The target is a DUF1036 domain-containing protein from Actinomycetes.

Target sequence, possibly one domain of the protein: MGLYFQNSTSGTVWVAYAYSNSDCSSEGDPWSKKGWFQVAPSTEVKVRSGPVNGAKYFFFAENQDRSRSWSGEFTTQLPDRAFDWCWTTGSSDSRLLGMRKIIAPVTSIDHTINLT

Starting nanobody, numbered sequentially along the chain: QVQLQESGGGLVQAGGSLRLSCAASRSISNILAMNWYRQPPGMQRELVATITRSGRTMYADSVKGRFTISRDRARNTVYLQMNSLKPEDTGVYYCNALVSRGSDGGLASYWGQGTQVTVSS

Predicted complex (target, then binder):
């Protein structure tokens, strides 16, 4: 059980996602963001373990050459390296990118995002 | 809930300047970022500029060096100074606020109604 990303494209996709984290409450927002997860073509990756029933998440994904992206309206700073940050954290090497909101169905212990 | 009101749009000749304003209905310590988007005719809405709670600014490549986002915290207002305007800058400009609603409420995004900017050649 967990949150999964399925890459249904022909090239490698890189994923960052955001999740609720009470350790970030002192930053004024109880959310964390984590990346990057490499997802090979026609495969899936579990980015989070445990039941996801009704939980909210956010994600951003892009292909290797950044010619395609899966994005949304929730802007945050994402660096060109591995990270596990509170939502408000940024760096001089970050891009400002928009994440897409996900709500996992209340009836499912796992949830898969299909990147097509 | 946050209500946003844009103003300052209009018709301007290429090379000219405009200053857009976005007033928020209340002071919110949990605003994470204030953004400007634009929607050119027949195209999808695109991010133009952002200012984070800490005051860090970032811009789309197409407007870097010409546009400046700023804020007045006392007035709960965000500005977009647009200089050296080009016909390609024509579109409806929207103010957007990202707000934390806690772990259960998630993040929320609030939008203004938009203000038209038209740049004539």
């Amino acid at each position: 059980m967990g949150l999964y990303f399925q890459n249904s494209t022909s090239g490698t996709v890189w994923v960052a996602y955001a999740y609720s984290n009470s350790d970030c409450s002192s930053e004024g927002d109880p959310w964390s963001k984590k990346g990057w997860f490499q997802v090979a073509p026609s495969t899936e990756v579990k980015v989070r373990s445990g039941p996801v029933n009704g939980a909210k998440y956010f994600f951003f994904a892009e292909n290797q050459d950044r010619s395609r992206s899966w994005s949304g309206e929730f802007t945050t700073q994402l660096p060109d390296r591995a990270f596990d940050w509170c939502w408000t954290t940024g760096s001089s090497d970050s891009r400002l990118l928009g994440m897409r909101k996900i709500i996992a169905p209340v009836t499912s212990i796992d949830h898969t995002i299909n990147l097509t | 809930q946050v209500q946003l009101q844009e103003s300052g749009g209009g018709l301007v000749q290429a090379g000219g300047s405009l200053r857009l304003s976005c007033a928020a209905s209340r002071s919110i310590s949990n605003i994470l970022a204030m953004n400007w988007y634009r929607q050119p005719p027949g195209m999808q809405r695109e991010l133009v500029a952002t200012i984070t709670r800490s005051g860090r600014t970032m811009y789309a490549d197409s407007v870097k060096g010409r546009f400046t986002i700023s804020r007045d915290r006392a007035r709960n207002t965000v500005y977009l100074q647009m200089n050296s305007l080009k016909p390609e800058d024509t579109g409806v400009y929207y103010c957007n606020a990202l707000v934390s609603r806690g772990s259960d409420g998630g993040l929320a995004s609030y939008w203004g109604q938009g203000t038209q900017v038209t740049v004539s050649s």

Every structure and every verdict on binding here comes from computation, not from experiment.

Step 1 introduces L98F and D104V into CDR3 of the starting binder, where L98 rests against target F74 and T75 and the backbone of D104 hydrogen-bonds to target K56. Carrying both, the binder is predicted to interact far more weakly, and the pair is dropped. The variant has no reliable placement on the target. Phenylalanine may crowd its site, or valine may distort the loop.

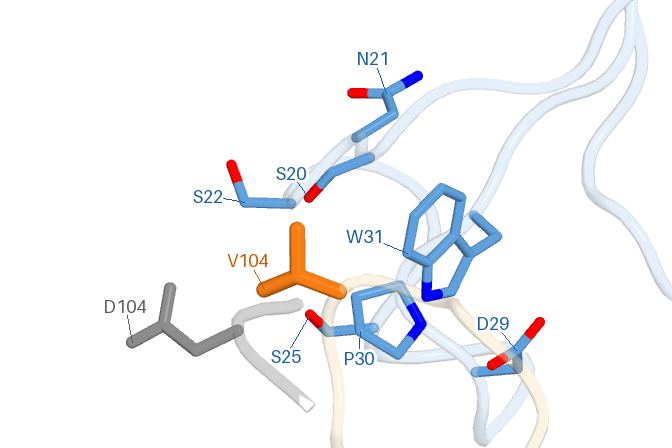
D104V overlaid on the earlier pose near target S20, D29, P30 and W31, with the old side chain gray, the new one orange and target residues blue. These views use one predicted model apiece and draw its polar contacts as dashes; only those that persist from model to model count as bonds in the text.

Step 2 combines L32Y in CDR1 with S103T in CDR3. Binder L32 lies against target D29, and S103 against target P30. These mutations are predicted to make binding much worse and are not kept. The binding geometry is uncertain, but both add bulk beside the same target loop, which may have little room to spare.

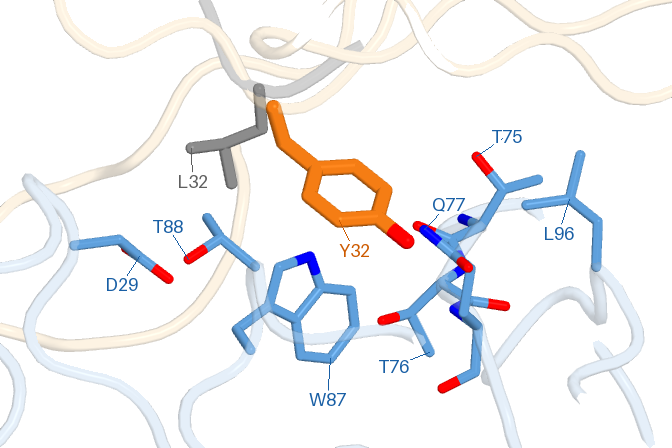
L32Y overlaid on the earlier pose near target D29, T75, W87 and T88.

Step 3 makes T50M and R53D in CDR2, where T50 contacts target L96 and R53 hydrogen-bonds to the backbone of target E27. The predicted effect is unfavorable, so the starting design stays. No dependable complex emerges. Aspartate would bring a negative charge toward the acidic E27 and D29 of the target, while methionine may be too long for its site.

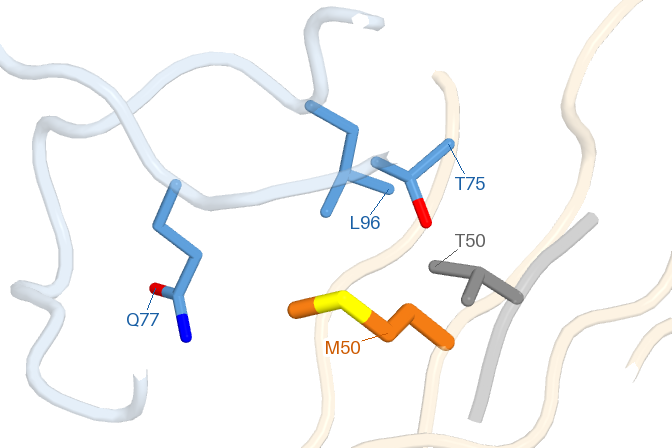
T50M with target T75, Q77 and L96.

Step 4 tests S100N and G105E in CDR3. Binder S100 sits against target D29 and hydrogen-bonds to it, while G105 grazes target K56. The variant's modelled interaction loses strength, and it is set aside. Its placement is unresolved. Asparagine may fail to reproduce the short hydroxyl bond to D29, though this pair alone cannot say which mutation is costly.

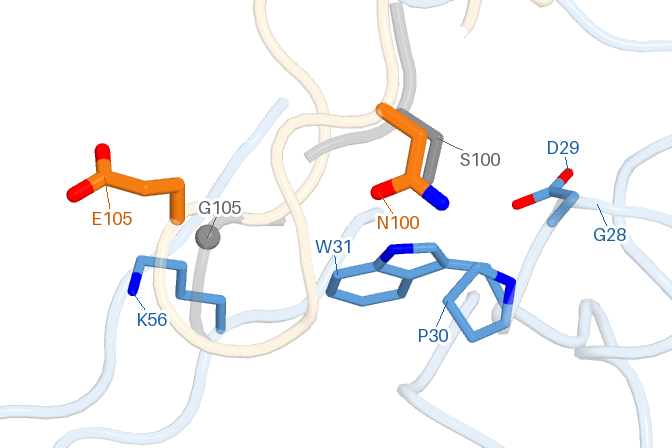
S100N and G105E with target D29, P30, W31 and K56.

Step 5 pairs D104E with G105E, at two CDR3 positions that meet target K56, the first through a backbone hydrogen bond and the second only lightly. In this variant the predicted hold is stronger, and it becomes the best design so far. E104 keeps the backbone bond and E105 brushes target K56 and K101, while binder L107 loses its contact with target W31. Added negative charge near two lysines plausibly helps, although no salt bridge appears here. Since G105E is tolerated in this pair, S100N is the likelier culprit in step 4.

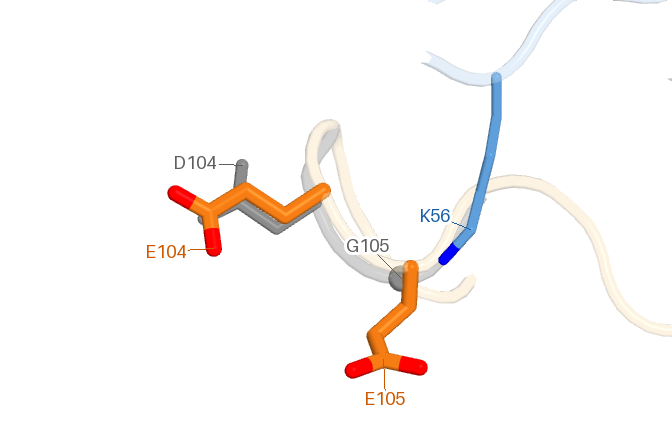
D104E and G105E with target K56.

Step 6 adds L107F and S109N in CDR3. L107 nestles among target F58, F74 and W87, and S109 contacts target F74 and hydrogen-bonds to E73. With these mutations the binder's predicted interaction is stronger than that of the best design so far, and both are carried forward. F107 keeps the three aromatic neighbors and also reaches target W31 and D29. N109 bonds to the E73 backbone and still meets F74. Elsewhere, binder N35 and W111 lose their hydrogen bonds to target T75 and E73, and L98 eases away from F74. Fuller occupation of the aromatic pocket may outweigh these losses, but neither mutation is tested alone.

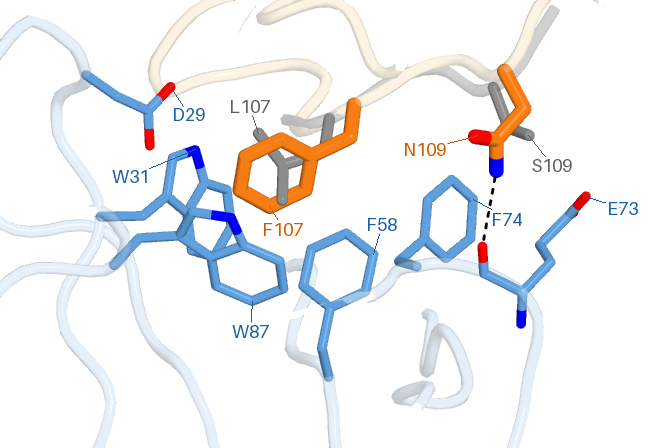
L107F and S109N with target D29, W31, F58, E73, F74 and W87.

Step 7 introduces N35W in CDR1 and M58Q in CDR2. N35 now only skims target T75, whereas M58 lies across target Q77, R95 and L96. The pair is predicted to make the binder bind far worse and is discarded. The model cannot place this variant with confidence. Tryptophan may be too large for position 35, and glutamine gives up nonpolar surface facing L96.

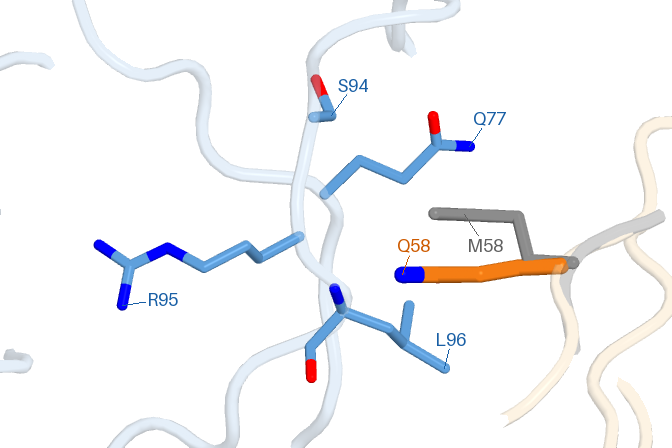
M58Q overlaid on the earlier pose near target Q77, S94, R95 and L96.

Step 8 makes R53S in CDR2 and G106A in CDR3, where R53 lightly contacts target G28 and G106 skirts target W31 and F58. The computed effect on binding is strongly unfavorable, and neither is retained. The pose becomes uncertain. Such faint contacts hardly explain the loss, but serine removes a positive charge near an acidic target loop, and alanine may restrict a turn that needs glycine.

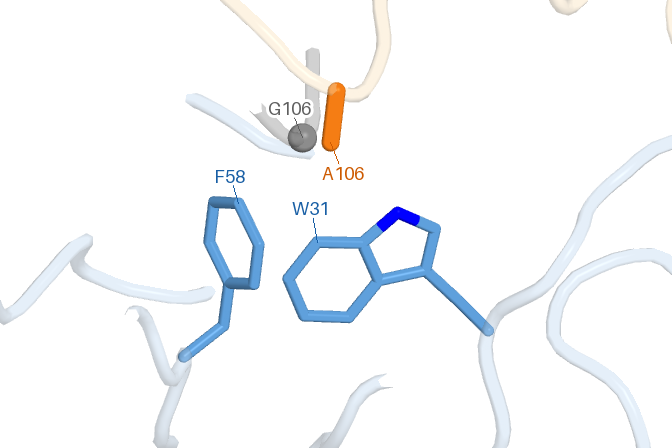
G106A with target W31 and F58.

Step 9 tries S100D and G106K in CDR3, replacing the serine that bonds to target D29 and the glycine beside target W31 and F58. The predicted interaction loses a great deal of strength, leaving the step 6 design in place. No credible pose is found. Aspartate would exchange a hydrogen-bond donor for a charge that repels D29, and lysine would need space close to the aromatic rings.

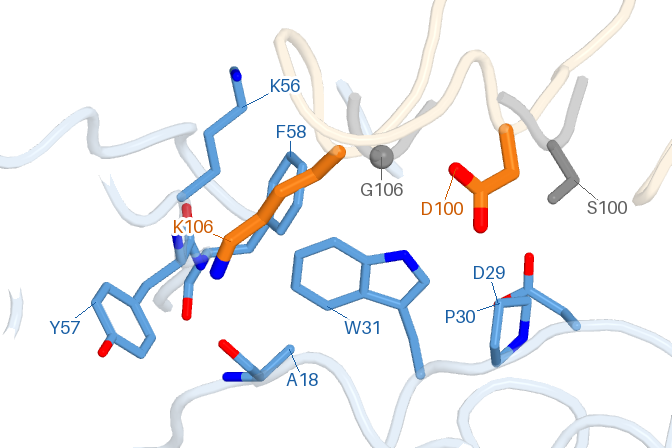
S100D and G106K overlaid on the earlier pose near target D29, W31, K56 and F58.

Step 10 combines M58S in CDR2 with G102M in CDR3. Binder M58 covers target Q77, R95 and L96, and the G102 backbone hydrogen-bonds to target W31. In this variant the modelled hold is far weaker, and the pair is rejected. The complex is poorly defined. Serine is probably too short to cover the methionine's patch, and a side chain at 102 may hinder the backbone's approach to W31.

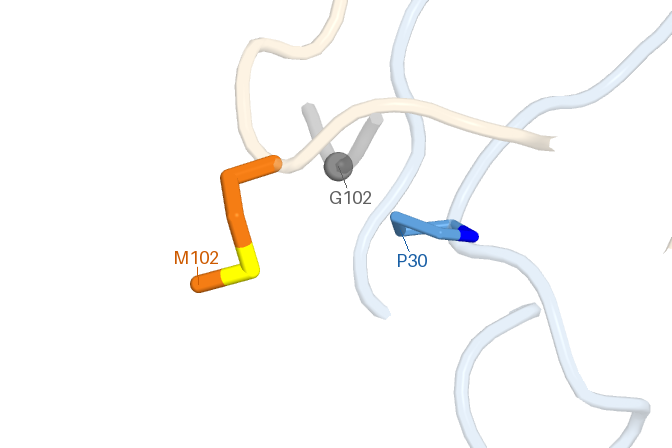
G102M overlaid on the earlier pose near target P30.

Step 11 makes S103R and E105G in CDR3, where S103 rests on target P30 and E105 lies loosely near target K56 and K101. Carrying these, the binder forms a much weaker predicted interaction, so neither is kept. R103 still meets P30, and G105 stays near K56 but loses K101. The contacts change little, so the cost may be electrostatic, since both mutations make the loop more positive near the target's lysines.

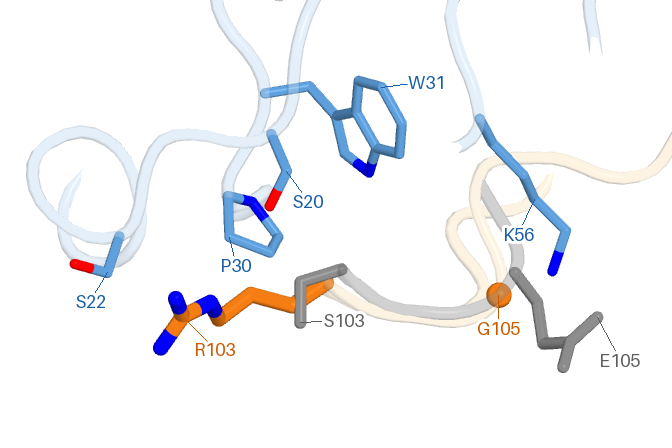
S103R and E105G with target S20, P30, W31 and K56.

Step 12 pairs E105G with F107Q in CDR3. E105 brushes the two target lysines, and F107 contacts target D29, W31, F58, F74 and W87. The mutations are expected to make binding far worse and are dropped. This time no trustworthy pose remains. The step 11 variant kept one despite E105G, which casts suspicion on putting polar glutamine into the aromatic pocket.

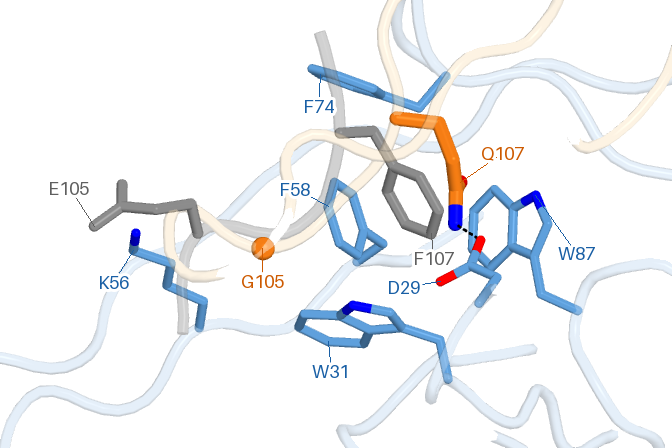
F107Q and E105G with target W31, K56, F58, F74 and W87.

Step 13 introduces T52I in CDR2 and L98H in CDR3. T52 just reaches target Q77, and L98 makes light contact with target F74, T75 and W87. The predicted effect is highly unfavorable, and the best design so far is unchanged. I52 remains marginal at Q77, while H98 presses against all three neighbors and hydrogen-bonds to the T75 backbone. These closer contacts do not explain the result, although burying a polar ring may cost more than its bond returns.

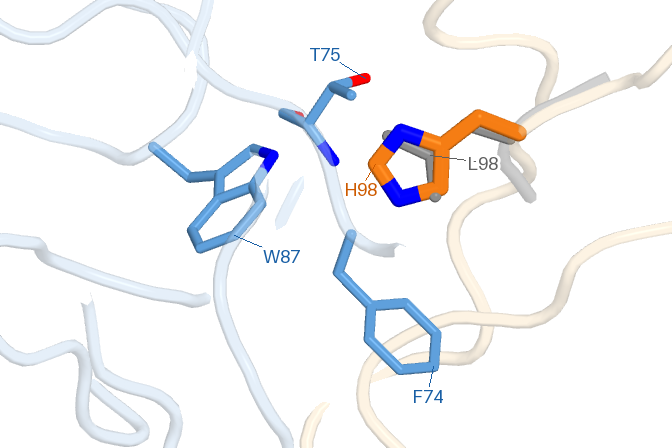
L98H with target F74, T75 and W87.

Step 14 tests L98V and E104R in CDR3, altering the leucine near target F74, T75 and W87 and the glutamate whose backbone bonds to target K56. The computed interaction loses much of its strength, and the variant is abandoned. Its docking is uncertain. Arginine reverses the charge near K56, and valine is shorter than leucine. With phenylalanine and histidine also appearing in weaker variants, leucine may suit position 98 best, though each substitution came with another mutation.

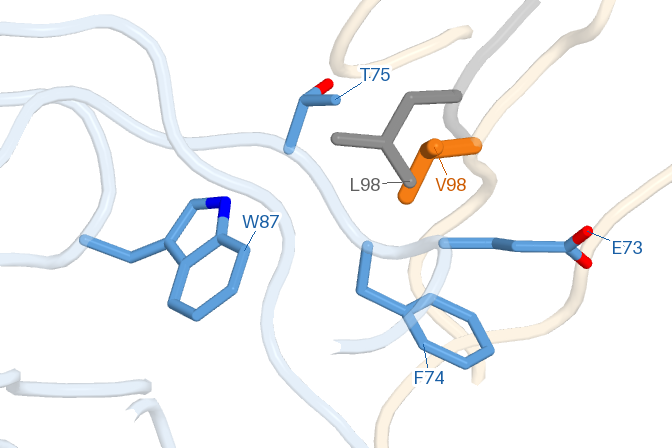
L98V with target E73, F74, T75 and W87.

Step 15 makes R56Q in CDR2 and F107W in CDR3. Binder R56 leans on target Q77, and F107 occupies the aromatic pocket beside target D29. In this variant the predicted hold is much weaker, so both are discarded. Yet Q56 hydrogen-bonds to Q77, and W107 keeps the same neighbors while bonding to D29. The binder's S103 backbone also gains a bond to target S20, and E105 a salt bridge with target K56. The contacts give no explanation, but strain from the larger ring or loss of the arginine could contribute.

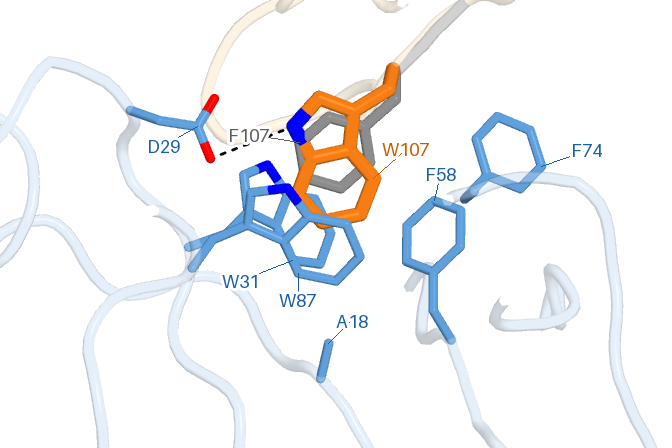
F107W with target D29, W31, F58, F74 and W87.

Step 16 replaces two CDR3 glycines through G102M and G106S. The G102 backbone bonds to target W31, and G106 passes close to target W31 and F58. With both, the binder's predicted interaction is far weaker than that of the best design so far, which is retained. The variant finds no convincing placement. Alanine, lysine and serine at 106 have now all accompanied large losses, consistent with a need for glycine's small size or backbone freedom.

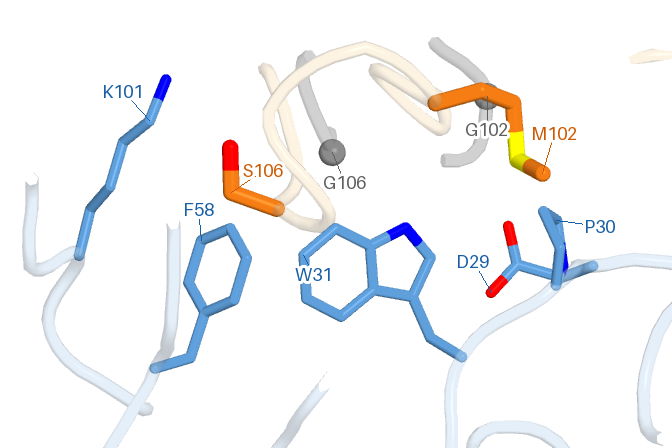
G102M and G106S overlaid on the earlier pose near target P30, W31, F58 and K101.

Step 17 combines G102V and F107Y in CDR3, at two positions that meet target W31, one by a backbone bond and the other from within the aromatic pocket. They are predicted to make the binder bind much worse and are not adopted. The pose is again unreliable. Valine, like methionine, may disturb the loop at 102, and tyrosine's hydroxyl may fit the pocket poorly.

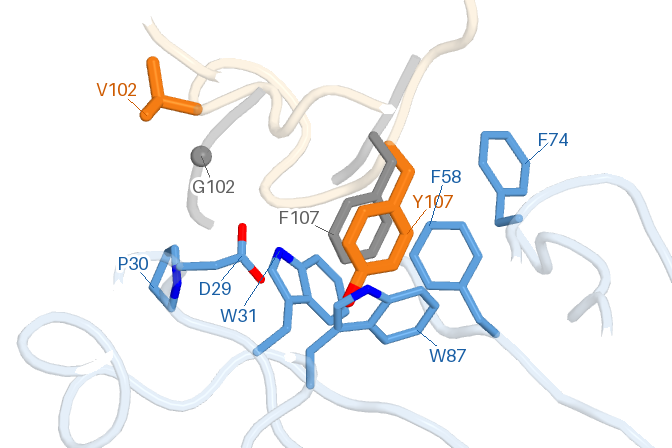
G102V and F107Y overlaid on the earlier pose near target W31, F58, F74 and W87.

Step 18 makes N35D in CDR1 and R56K in CDR2, where N35 skims target T75 and R56 lies against target Q77. The modelled effect is strongly unfavorable, and the step 6 design stands. No well-defined complex results. Aspartate may bury an unpaired charge, and lysine keeps arginine's charge but lacks its broad hydrogen-bonding group.

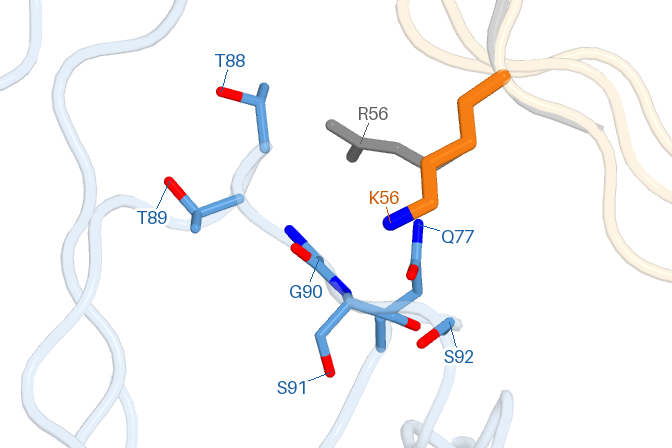
R56K overlaid on the earlier pose near target Q77, T88, G90 and S91.

Step 19 introduces T52D and S54N in CDR2. T52 has only a glancing contact with target Q77, and S54 has no consistent partner. The variant's predicted interaction gains strength, and both mutations are kept. D52 stays near Q77, and both new residues lightly reach target T88. These contacts are too faint to explain the gain, but the pair may settle CDR2, since binder R56 now bonds to the T88 backbone and rests on target G90.

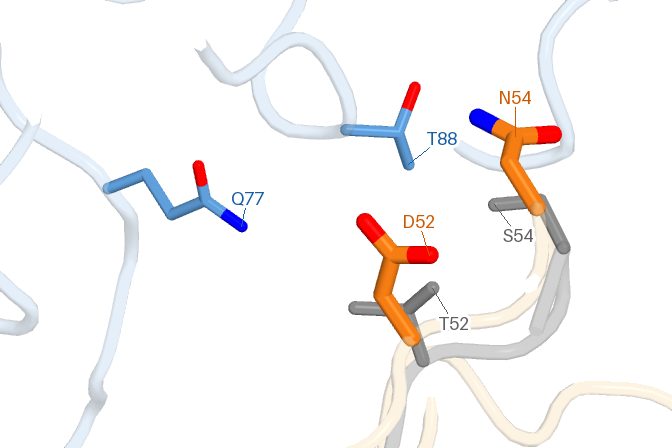
T52D and S54N with target Q77 and T88.

The step 19 design is the best overall, carrying T52D, S54N, D104E, G105E, L107F and S109N. It is predicted to bind far better than the start, and its modelled interface is confident.

Final sequence: QVQLQESGGGLVQAGGSLRLSCAASRSISNILAMNWYRQPPGMQRELVATIDRNGRTMYADSVKGRFTISRDRARNTVYLQMNSLKPEDTGVYYCNALVSRGSEEGFANYWGQGTQVTVSS

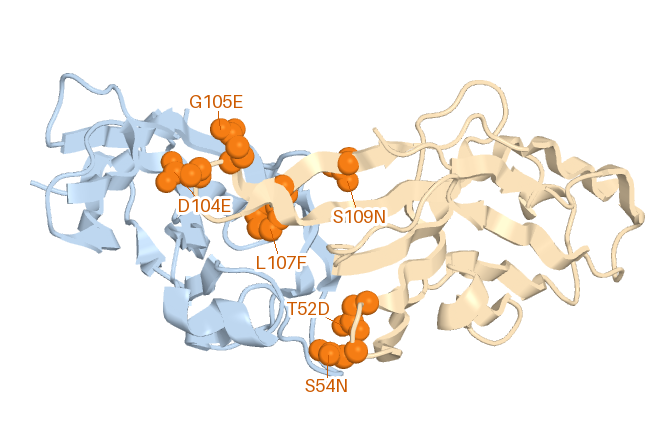
The whole final complex, with the target pale blue, the binder pale orange and side chains that differ from the start as orange spheres.

The predictions favor a binder whose CDR3 fills the target's W31, F58, F74 and W87 pocket with phenylalanine at 107 and presents glutamates at 104 and 105 to the nearby lysines. In the final model, both glutamates engage target K56, E104 through its backbone and E105 through a salt bridge, and the E105 backbone bonds to target K101. They also favor glycines at binder positions 102 and 106, leucine at 98, and asparagine at 109 to meet the target's E73 backbone. Along the target's acidic loop, binder S100 and L32 meet D29, S103 meets P30, and R53 bonds to the E27 backbone. Binder M58, T50 and L47 cover target L96, while R56 and the small polar residues at 52 and 54 face target T88.

Because mutations always come in pairs, preferences at single positions remain inferences. With that caution, the predictions disfavor added positive charge in the binder's 103 to 106 stretch, acids facing target E27 and D29, side chains on the two CDR3 glycines, polar replacements for binder M58, and polar or larger residues at 107. Extra hydrogen bonds alone do not ensure stronger predicted binding.